# Side-chain replacements in a minibinder against BtuD

The binder covered a largely hydrophobic stretch of β-strands, with adjoining loops and helices, on the vitamin B12 import ATP-binding protein BtuD from Bacillota. The 81-residue minibinder laid its first strand between two target strands, pairing with both, while its second and third helices lay across the neighbouring surface.

Target sequence: MGVQFQEANYQDKITVAELCRVTQSLYQTPSDYEDLLKQFALWDKAKSQVSELSGGQKQSLFIVLALIPNPEAVFLDELTTGLDARARRDVWKYLSDLKAKGLTILLTSHFMDEVEALCDKIMILKSGKSIFYGTVREAIEASPYKKFEDTYLWYTDEEGKENESI

Starting binder sequence: GGAKIFALIPASTGKYEPVKMPDIEEVFEKVKDMSASEVVDYLFELVLENAAQSKDDADVIEFIAYLIPYLQYYFLYVRKQ

Here is the predicted structure of the unmutated complex.
């Protein structure tokens, strides 16, 4: 993993551009934050305070910050939680486009439609243990179901599907 | 290697349980010739080995989150040669 994404508590009135510049200063060969802000439709907010952004705008900014180091991989924790359907779909497109350009992405999610739409490899957790590791297709094929949401519920059922994990 | 999207899919709320942390220098030696997707596969192997006693999905996520800064430092500043 070449990049970390972390949320921070902001006690200052830091702007989007200021946060991007501070983040750039941590790395030897950073990406141009202005280009990233334009790519994620945030350039018009560059002088706005981070605290004034909508939830969707904050999530897009967190992706931008994770990309500033010019990474080969990123970690994204519950990125679409709390977003409306349009904002979620915009994030999905951003992630798909980034993967197509060669970025490896590790994400956490509890939305099975999102996992099925985006993810190549998955680890299903239950009670702190891995109960499945593999592809979405492999998970479905090991279950009695044809859709991943039903498959996921089957794996996490209290009746002990845990021995299906690798 | 080829770029991939990996998911950790938590299901439960839990209770605290300490997670055994690996030797970071051993981690660096293992990942030095890996692609980014191979590194993520390796992180998942570390979960299987080191979080086996965990009883909370949040601890597994925290285990991975604690390793990320070390791996970022390694790839940006050590492996660049």
């Amino acid at each position: 993993m070449g990049v970390q994404f972390q949320e921070a508590n902001y006690q200052d009135k830091i702007t989007v551009a200021e946060l991007c510049r501070v983040t750039q200063s941590l790395y030897q060969t950073p990406s141009d934050y202005e280009d990233l802000l334009k790519q994620f439709a945030l350039w018009d907010k560059a002088k706005s305070q981070v605290s004034e952004l909508s939830g969707g705008q904050k999530q897009s900014l967190f992706i931008v910050l994770a990309l500033i180091p010019n990474p080969e991989a990123v970690f994204l924790d519950e990125l679409t939680t709390g977003l409306d359907a349009r904002a979620r779909r915009d994030v999905w497109k951003y992630l798909s486009d980034l993967k197509a350009k060669g970025l490896t992405i590790l994400l956490t999610s509890h939305f099975m439609d999102e996992v099925e739409a985006l993810c190549d490899k998955i680890m299903i957790l239950k009670s702190g243990k891995s109960i499945f590791y593999g592809t979405v297709r492999e998970a479905i094929e090991a279950s009695p179901y044809k859709k991943f949401e039903d498959t996921y519920l089957w794996y996490t059922d209290e009746e002990g599907k845990e021995n299906e994990s690798i | 290697g080829g770029a991939k999207i990996f998911a950790l899919i938590p299901a439960s709320t839990g209770k605290y349980e300490p997670v055994k942390m690996p030797d970071i220098e051993e981690v660096f030696e293992k990942v030095k010739d890996m692609s980014a997707s191979e590194v993520v596969d390796y992180l998942f192997e570390l979960v299987l080995e080191n979080a086996a006693q965990s009883k909370d999905d949040a601890d597994v996520i925290e285990f991975i989150a604690y390793l990320i800064p070390y791996l970022q430092y390694y790839f940006l500043y050590v492996r660049k040669q």

All structures here were computed rather than measured, so every effect on binding should be read as a prediction. Each replacement was made in the binder, and each variant was built on and compared with the running best, initially the starting design.

## Variant 1: p.Asp57Leu

This replacement was predicted to weaken binding. Binder Asp57, in the third helix, had rested against target Leu125 and hydrogen-bonded to the backbone of target Ser127 and Gly128. The variant could not be placed reliably, plausibly because a leucine side chain cannot accept hydrogen bonds from that loop. Asp57 stayed.

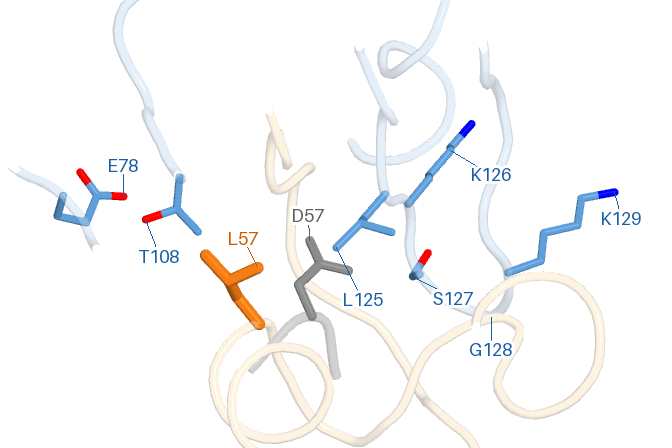
The p.Asp57Leu site near target Leu125, Ser127 and Gly128, with the old side chain gray, the new one orange and target residues blue. These views use one predicted model apiece and draw its polar contacts as dashes; only those that persist from model to model count as bonds in the text.

## Variant 2: p.Leu8Phe/p.Ile9Met/p.Val40Glu/p.Asp41Ile

The variant was expected to be a much weaker binder. In the binder's strand, Leu8 had touched target Thr108, Met123 and Leu125, while Ile9 sat among target Met112, Val115, Phe148 and other hydrophobic residues. In its second helix, Val40 had met target Leu106, and Asp41 had formed a salt bridge with target Lys121. No dependable pose emerged. Disturbed packing and the lost charge pair could both have contributed, and the set was dropped.

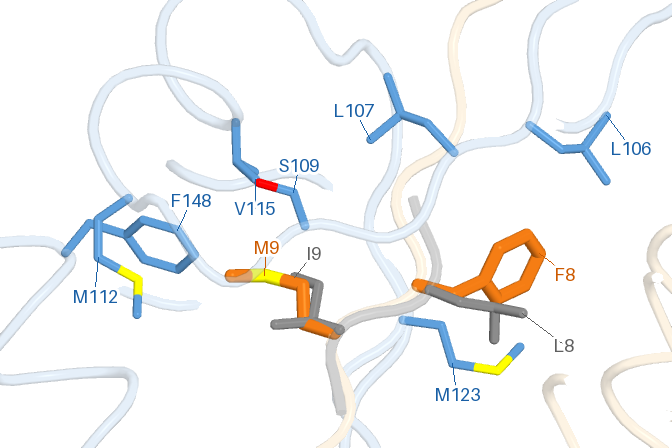
Binder p.Ile9Met and p.Leu8Phe beside target Met112, Val115, Met123 and Phe148.

## Variant 3: p.Phe6Leu/p.Leu8Tyr/p.Ile9Tyr/p.Asp57Gln

These replacements were predicted to be strongly deleterious and were not kept. Binder Phe6, also in the strand, had lain against target Thr104, Leu106 and Lys121. The new complex was too uncertain to interpret. Two tyrosines may have crowded the paired strand, although their effect could not be separated from shrinking Phe6 or altering the loop contact at Asp57.

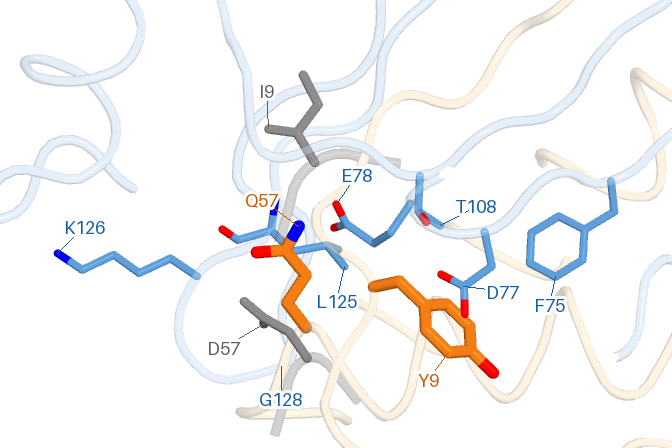
Binder p.Ile9Tyr and p.Asp57Gln, laid onto the earlier design's pose, with target Thr108, Leu125 and Gly128.

## Variant 4: p.Ala7Phe

With phenylalanine here, the design was predicted to bind more weakly. Binder Ala7 had paired with the backbone of target Lys121 and Met123, its methyl group tucked against target Val115, Cys119 and Ile122. The modelling gave no trustworthy arrangement, but a ring probably needed more room than this site offered. Alanine was retained.

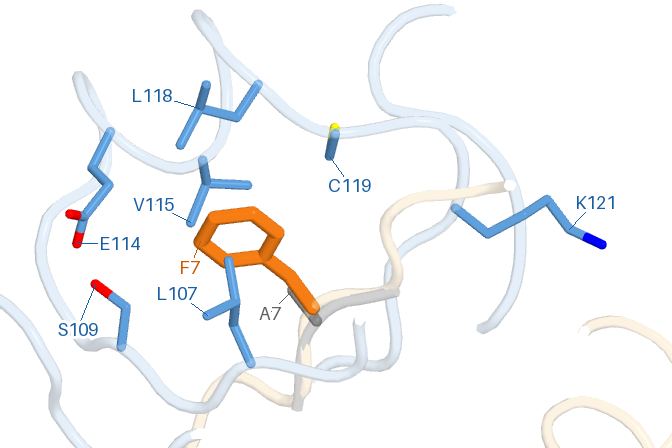
Binder p.Ala7Phe among target Val115, Leu118 and Cys119.

## Variant 5: p.Leu8Glu

This replacement was predicted to be very harmful. Besides its side-chain packing, binder Leu8 had made backbone hydrogen bonds with target Leu107 and Ser109. No reliable contacts could be read for glutamate. Burying a charge beside target Met123 and Leu125 was a likely cost, and leucine remained.

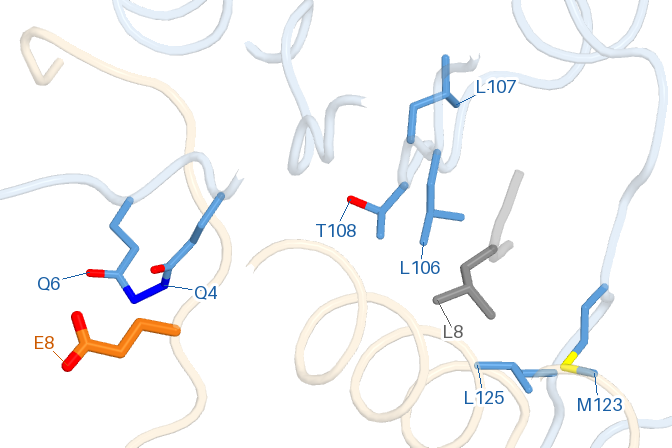
Binder p.Leu8Glu, superimposed on the earlier design's pose, near target Thr108, Met123 and Leu125.

## Variant 6: p.Ser54Phe

The variant was predicted to bind much more tightly. Like the serine before it, Phe54 in the binder loop touched target Gly128 and hydrogen-bonded through its backbone to target Lys129. Elsewhere, binder Lys4 no longer lay near the like charge of target Lys121, and binder Ala52 lost a backbone hydrogen bond to target Lys129. The ring may have covered the target loop more fully, but the contacts did not explain so large a gain. This became the running best.

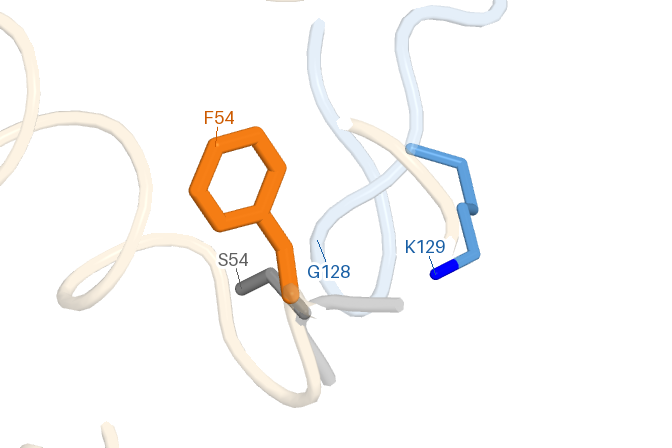
Binder p.Ser54Phe beside target Gly128 and Lys129.

## Variant 7: p.Ala3His/p.Ile5Tyr/p.Phe44Lys/p.Lys55Thr

Together, these replacements were predicted to weaken binding greatly. Binder Ile5 had occupied a pocket including target Ile105, Leu107 and Leu118, and binder Phe44 had covered target Leu106, Met123 and Tyr133. Binder Ala3 and Lys55 had lain beside target loops. The variant's placement was uncertain, leaving crowding at position 5 and charge at position 44 as possible causes. None was carried forward.

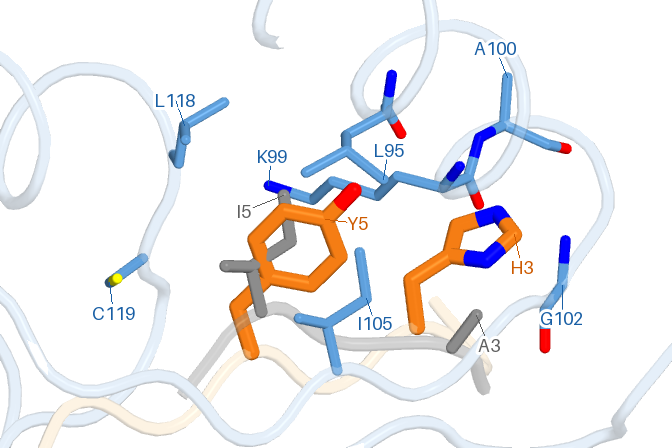
Binder p.Ile5Tyr and p.Ala3His near target Lys99, Gly102, Ile105 and Leu118.

## Variant 8: p.Ile5Leu/p.Asp41Met/p.Phe54Lys/p.Lys55Phe

A much weaker binder was expected from this combination. It removed the binder's Phe54 ring and the Asp41 carboxylate that had engaged target Lys121 and Tyr133, and it changed the branching at position 5. No convincing pose was obtained, and no single replacement could be blamed. The running best stood.

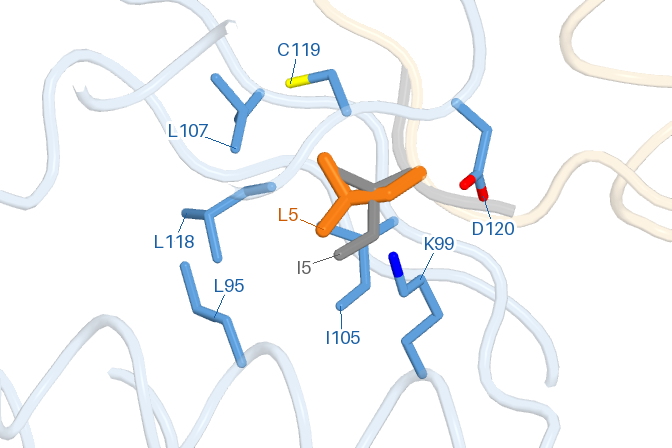
Binder p.Ile5Leu among target Ile105, Leu107, Leu118 and Cys119.

## Variant 9: p.Thr13Arg

Arginine was predicted to be beneficial. Thr13, in a binder loop, had made no lasting target contact, whereas Arg13 formed a salt bridge with target Asp77. Reaching this acid with a long, positive side chain apparently outweighed the loss of a backbone hydrogen bond between binder Leu8 and target Ser109. Arg13 joined Phe54 in the running best.

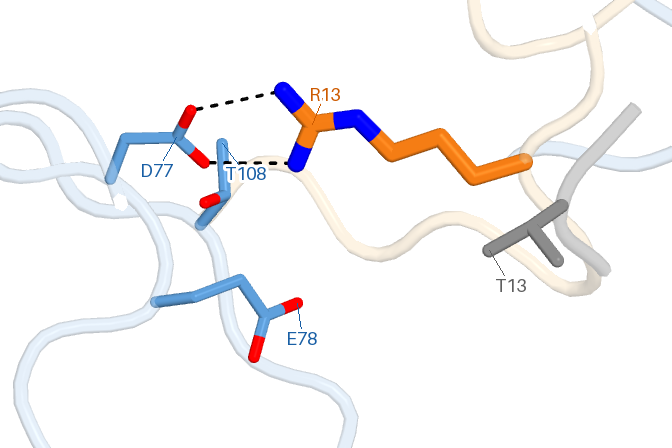
Binder p.Thr13Arg with target Asp77, Glu78 and Thr108.

## Variant 10: p.Ala3Ser

This replacement was predicted to be neutral. Binder Ser3 kept alanine's contacts with target Gly102 and Leu103 and added a hydrogen bond to the backbone of target Lys99. Backbone hydrogen bonds from binder Lys4 to target Thr104 and from binder Pro10 to target Tyr152 disappeared, perhaps cancelling the addition. Ala3 stayed.

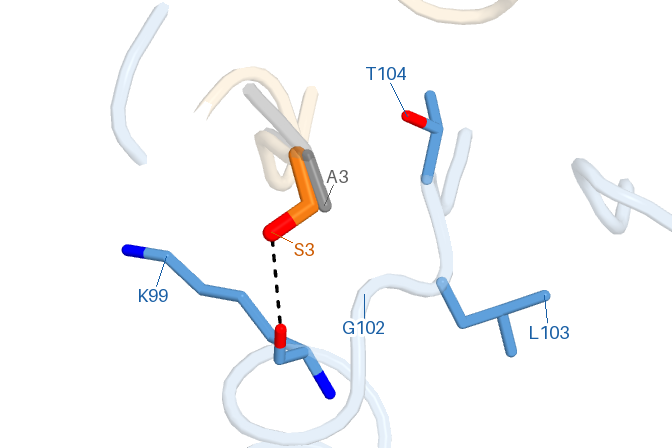
Binder p.Ala3Ser near target Lys99, Gly102 and Leu103.

## Variant 11: p.Ile5Thr

The change was predicted to be harmless, though without benefit. Binder Thr5 preserved the backbone pairing and still touched target Ile105, Leu118 and Cys119, but no longer Lys99 or Leu107. Threonine is β-branched like isoleucine, which suggested that a shape suited to the strand mattered more than filling the whole pocket. The running best kept Ile5.

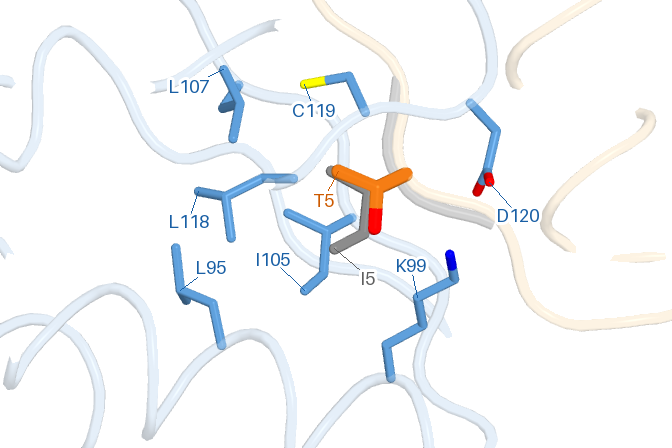
Binder p.Ile5Thr beside target Ile105, Leu107, Leu118 and Cys119.

## Variant 12: p.Ala52Tyr

The variant was predicted to bind about as tightly as the running best. At the end of the binder's second helix, alanine and tyrosine alike only grazed target Lys129, so the added ring seemed to find little surface to cover. It was not adopted.

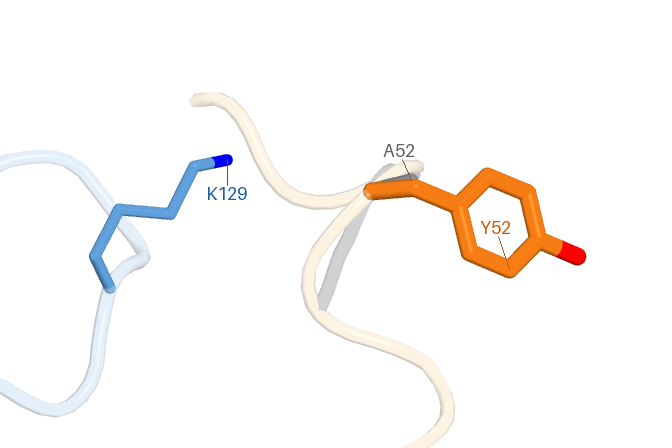
Binder p.Ala52Tyr next to target Lys129.

## Variant 13: p.Phe6Leu/p.Phe44Arg/p.Ala65Leu/p.Leu76Val

This set was predicted to be highly deleterious. Binder Leu6 kept its strand pairing but traded target Thr104 for Ile122 and Tyr133, while binder Arg44 lost phenylalanine's contact with target Leu106. In the binder's third helix, Leu65 met target Phe75 more fully than alanine had, and Val76 still touched target Tyr27. Losing two aromatic rings and placing a charge over hydrophobic strands may have been responsible, though neither effect was isolated. The set was discarded.

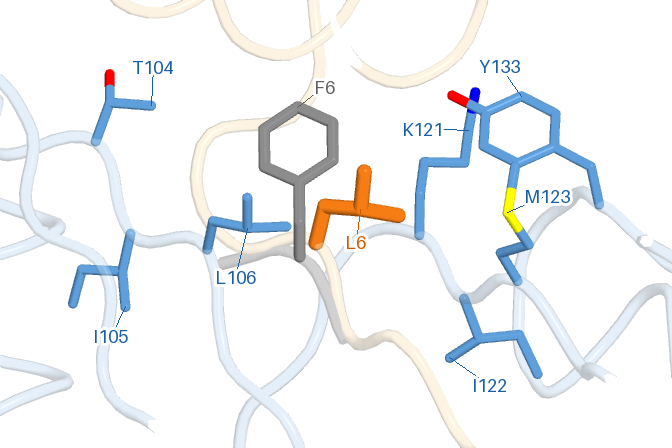
Binder p.Phe6Leu with target Thr104, Leu106, Lys121 and Tyr133.

## Variant 14: p.Ala52Glu/p.Asp56Ser/p.Ile68Phe/p.Phe75Met

The combination was predicted to strengthen binding. In the binder's third helix, Ile68 had touched target Val3 and Phe75, whereas Phe68 spread across target Ala73, Val74, Phe75 and Leu106. Binder Met75 reached target Glu72, where its predecessor had lacked a steady partner. Binder positions 52 and 56 still only brushed the target.

Binder Arg13 also gained a salt bridge with target Glu78 and a hydrogen bond to target Thr108, and binder Leu8 regained its pairing with target Ser109, although some other contacts lapsed. Broader hydrophobic coverage may have helped, but the credit belonged to the group. All four replacements entered the running best.

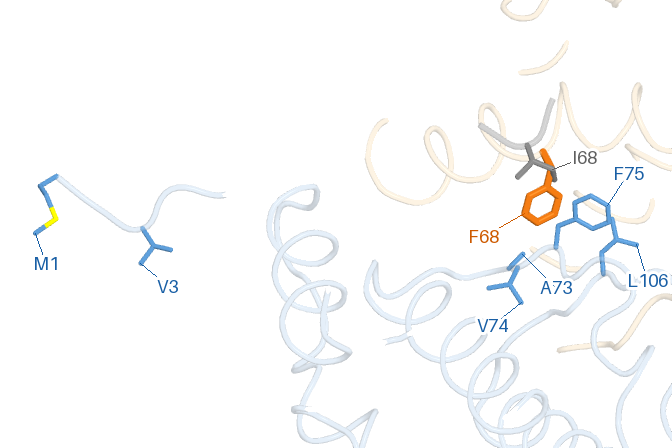
Binder p.Ile68Phe near target Ala73, Val74, Phe75 and Leu106.

## Variant 15: p.Pro10Gln/p.Asp57Glu/p.Ile64Gln/p.Phe68Gly

This design was predicted to bind far more weakly. Binder Gly68 retained none of the ring's contacts, and binder Glu57 hydrogen-bonded to the backbone of target Ser127 but no longer Gly128. Binder Gln64 still touched target Phe75, and binder Gln10 gained a hydrogen bond to target His110. Lost packing, a flexible glycine within a helix and a poorer fit to the loop could each have outweighed that gain. The running best was unchanged.

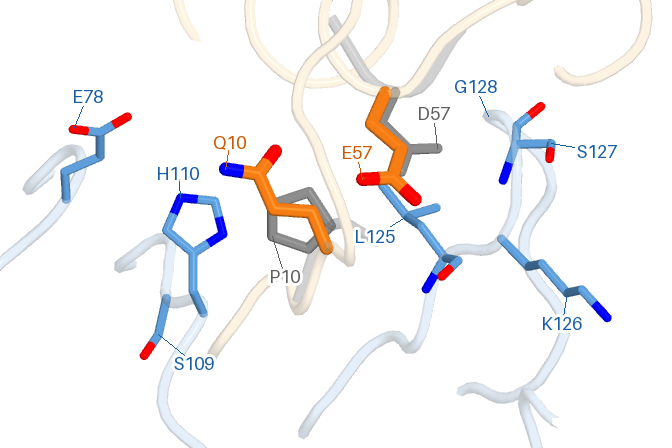
Binder p.Asp57Glu and p.Pro10Gln with target His110, Leu125, Ser127 and Gly128.

## Variant 16: p.Phe44His

Histidine was predicted to be neutral. Binder His44 kept phenylalanine's contacts with target Met123 and Tyr133, lost target Leu106 and hydrogen-bonded to target Ser130. A flat ring with a new polar contact seemed to compensate for the reduced packing. Phe44 was retained.

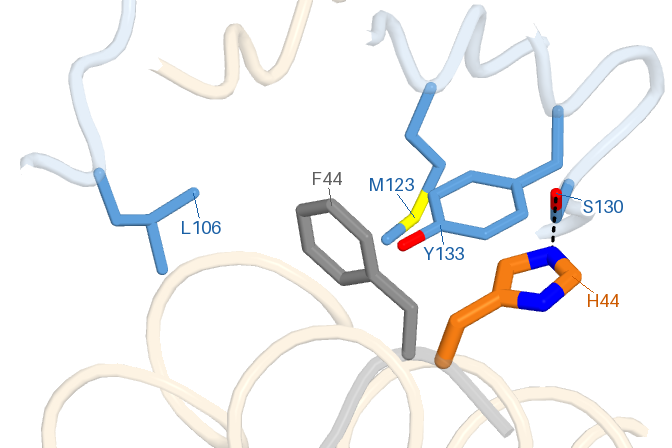
Binder p.Phe44His among target Leu106, Met123, Ser130 and Tyr133.

## The overall best design

Variant 14 was the overall best and was predicted to bind much more tightly than the start, with a confidently modelled interface. It carried p.Thr13Arg/p.Ala52Glu/p.Ser54Phe/p.Asp56Ser/p.Ile68Phe/p.Phe75Met.

Final binder sequence: GGAKIFALIPASRGKYEPVKMPDIEEVFEKVKDMSASEVVDYLFELVLENAEQFKSDADVIEFIAYLFPYLQYYMLYVRKQ

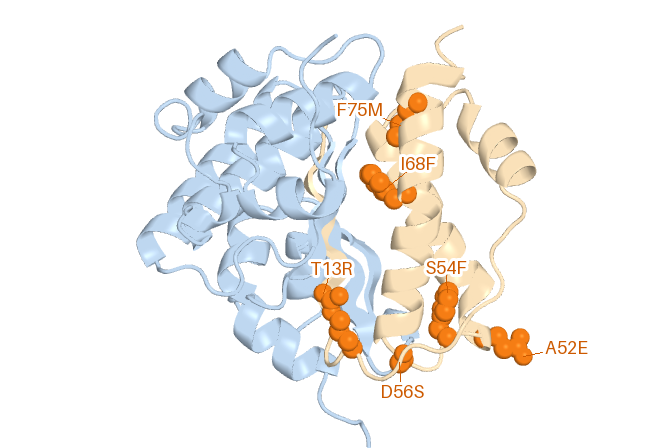
The whole final complex, with the target pale blue, the binder pale orange and side chains that differ from the start as orange spheres.

## What this target wants from a binder

The predictions favored a binder strand, residues 4 to 9, paired with the target along both edges. It worked best with a small side chain at position 7 and a hydrophobic leucine at 8. Binder Phe6 and Ile9 packed extensively and Asp41 paired with target Lys121, but these were changed only in groups, so their individual requirements remained uncertain.

Around that strand, the predictions favored binder Phe54 and Asp57 at the target loop around Gly128, and binder Arg13 beside target Asp77 and Glu78. Binder Phe68 over target Phe75 and Leu106 was favored as part of a set. Threonine at binder position 5 and histidine at 44 were tolerated, while a hydroxyl at 3 or a ring at 52 brought no predicted gain.

The clearest things to avoid in the binder, by these predictions, were bulk at position 7, a negative charge at 8 and loss of the hydrogen-bonding side chain at 57. Grouped replacements also cautioned, less directly, against aromatic residues at 5, 8 and 9, a positive charge at 44 and glycine at 68.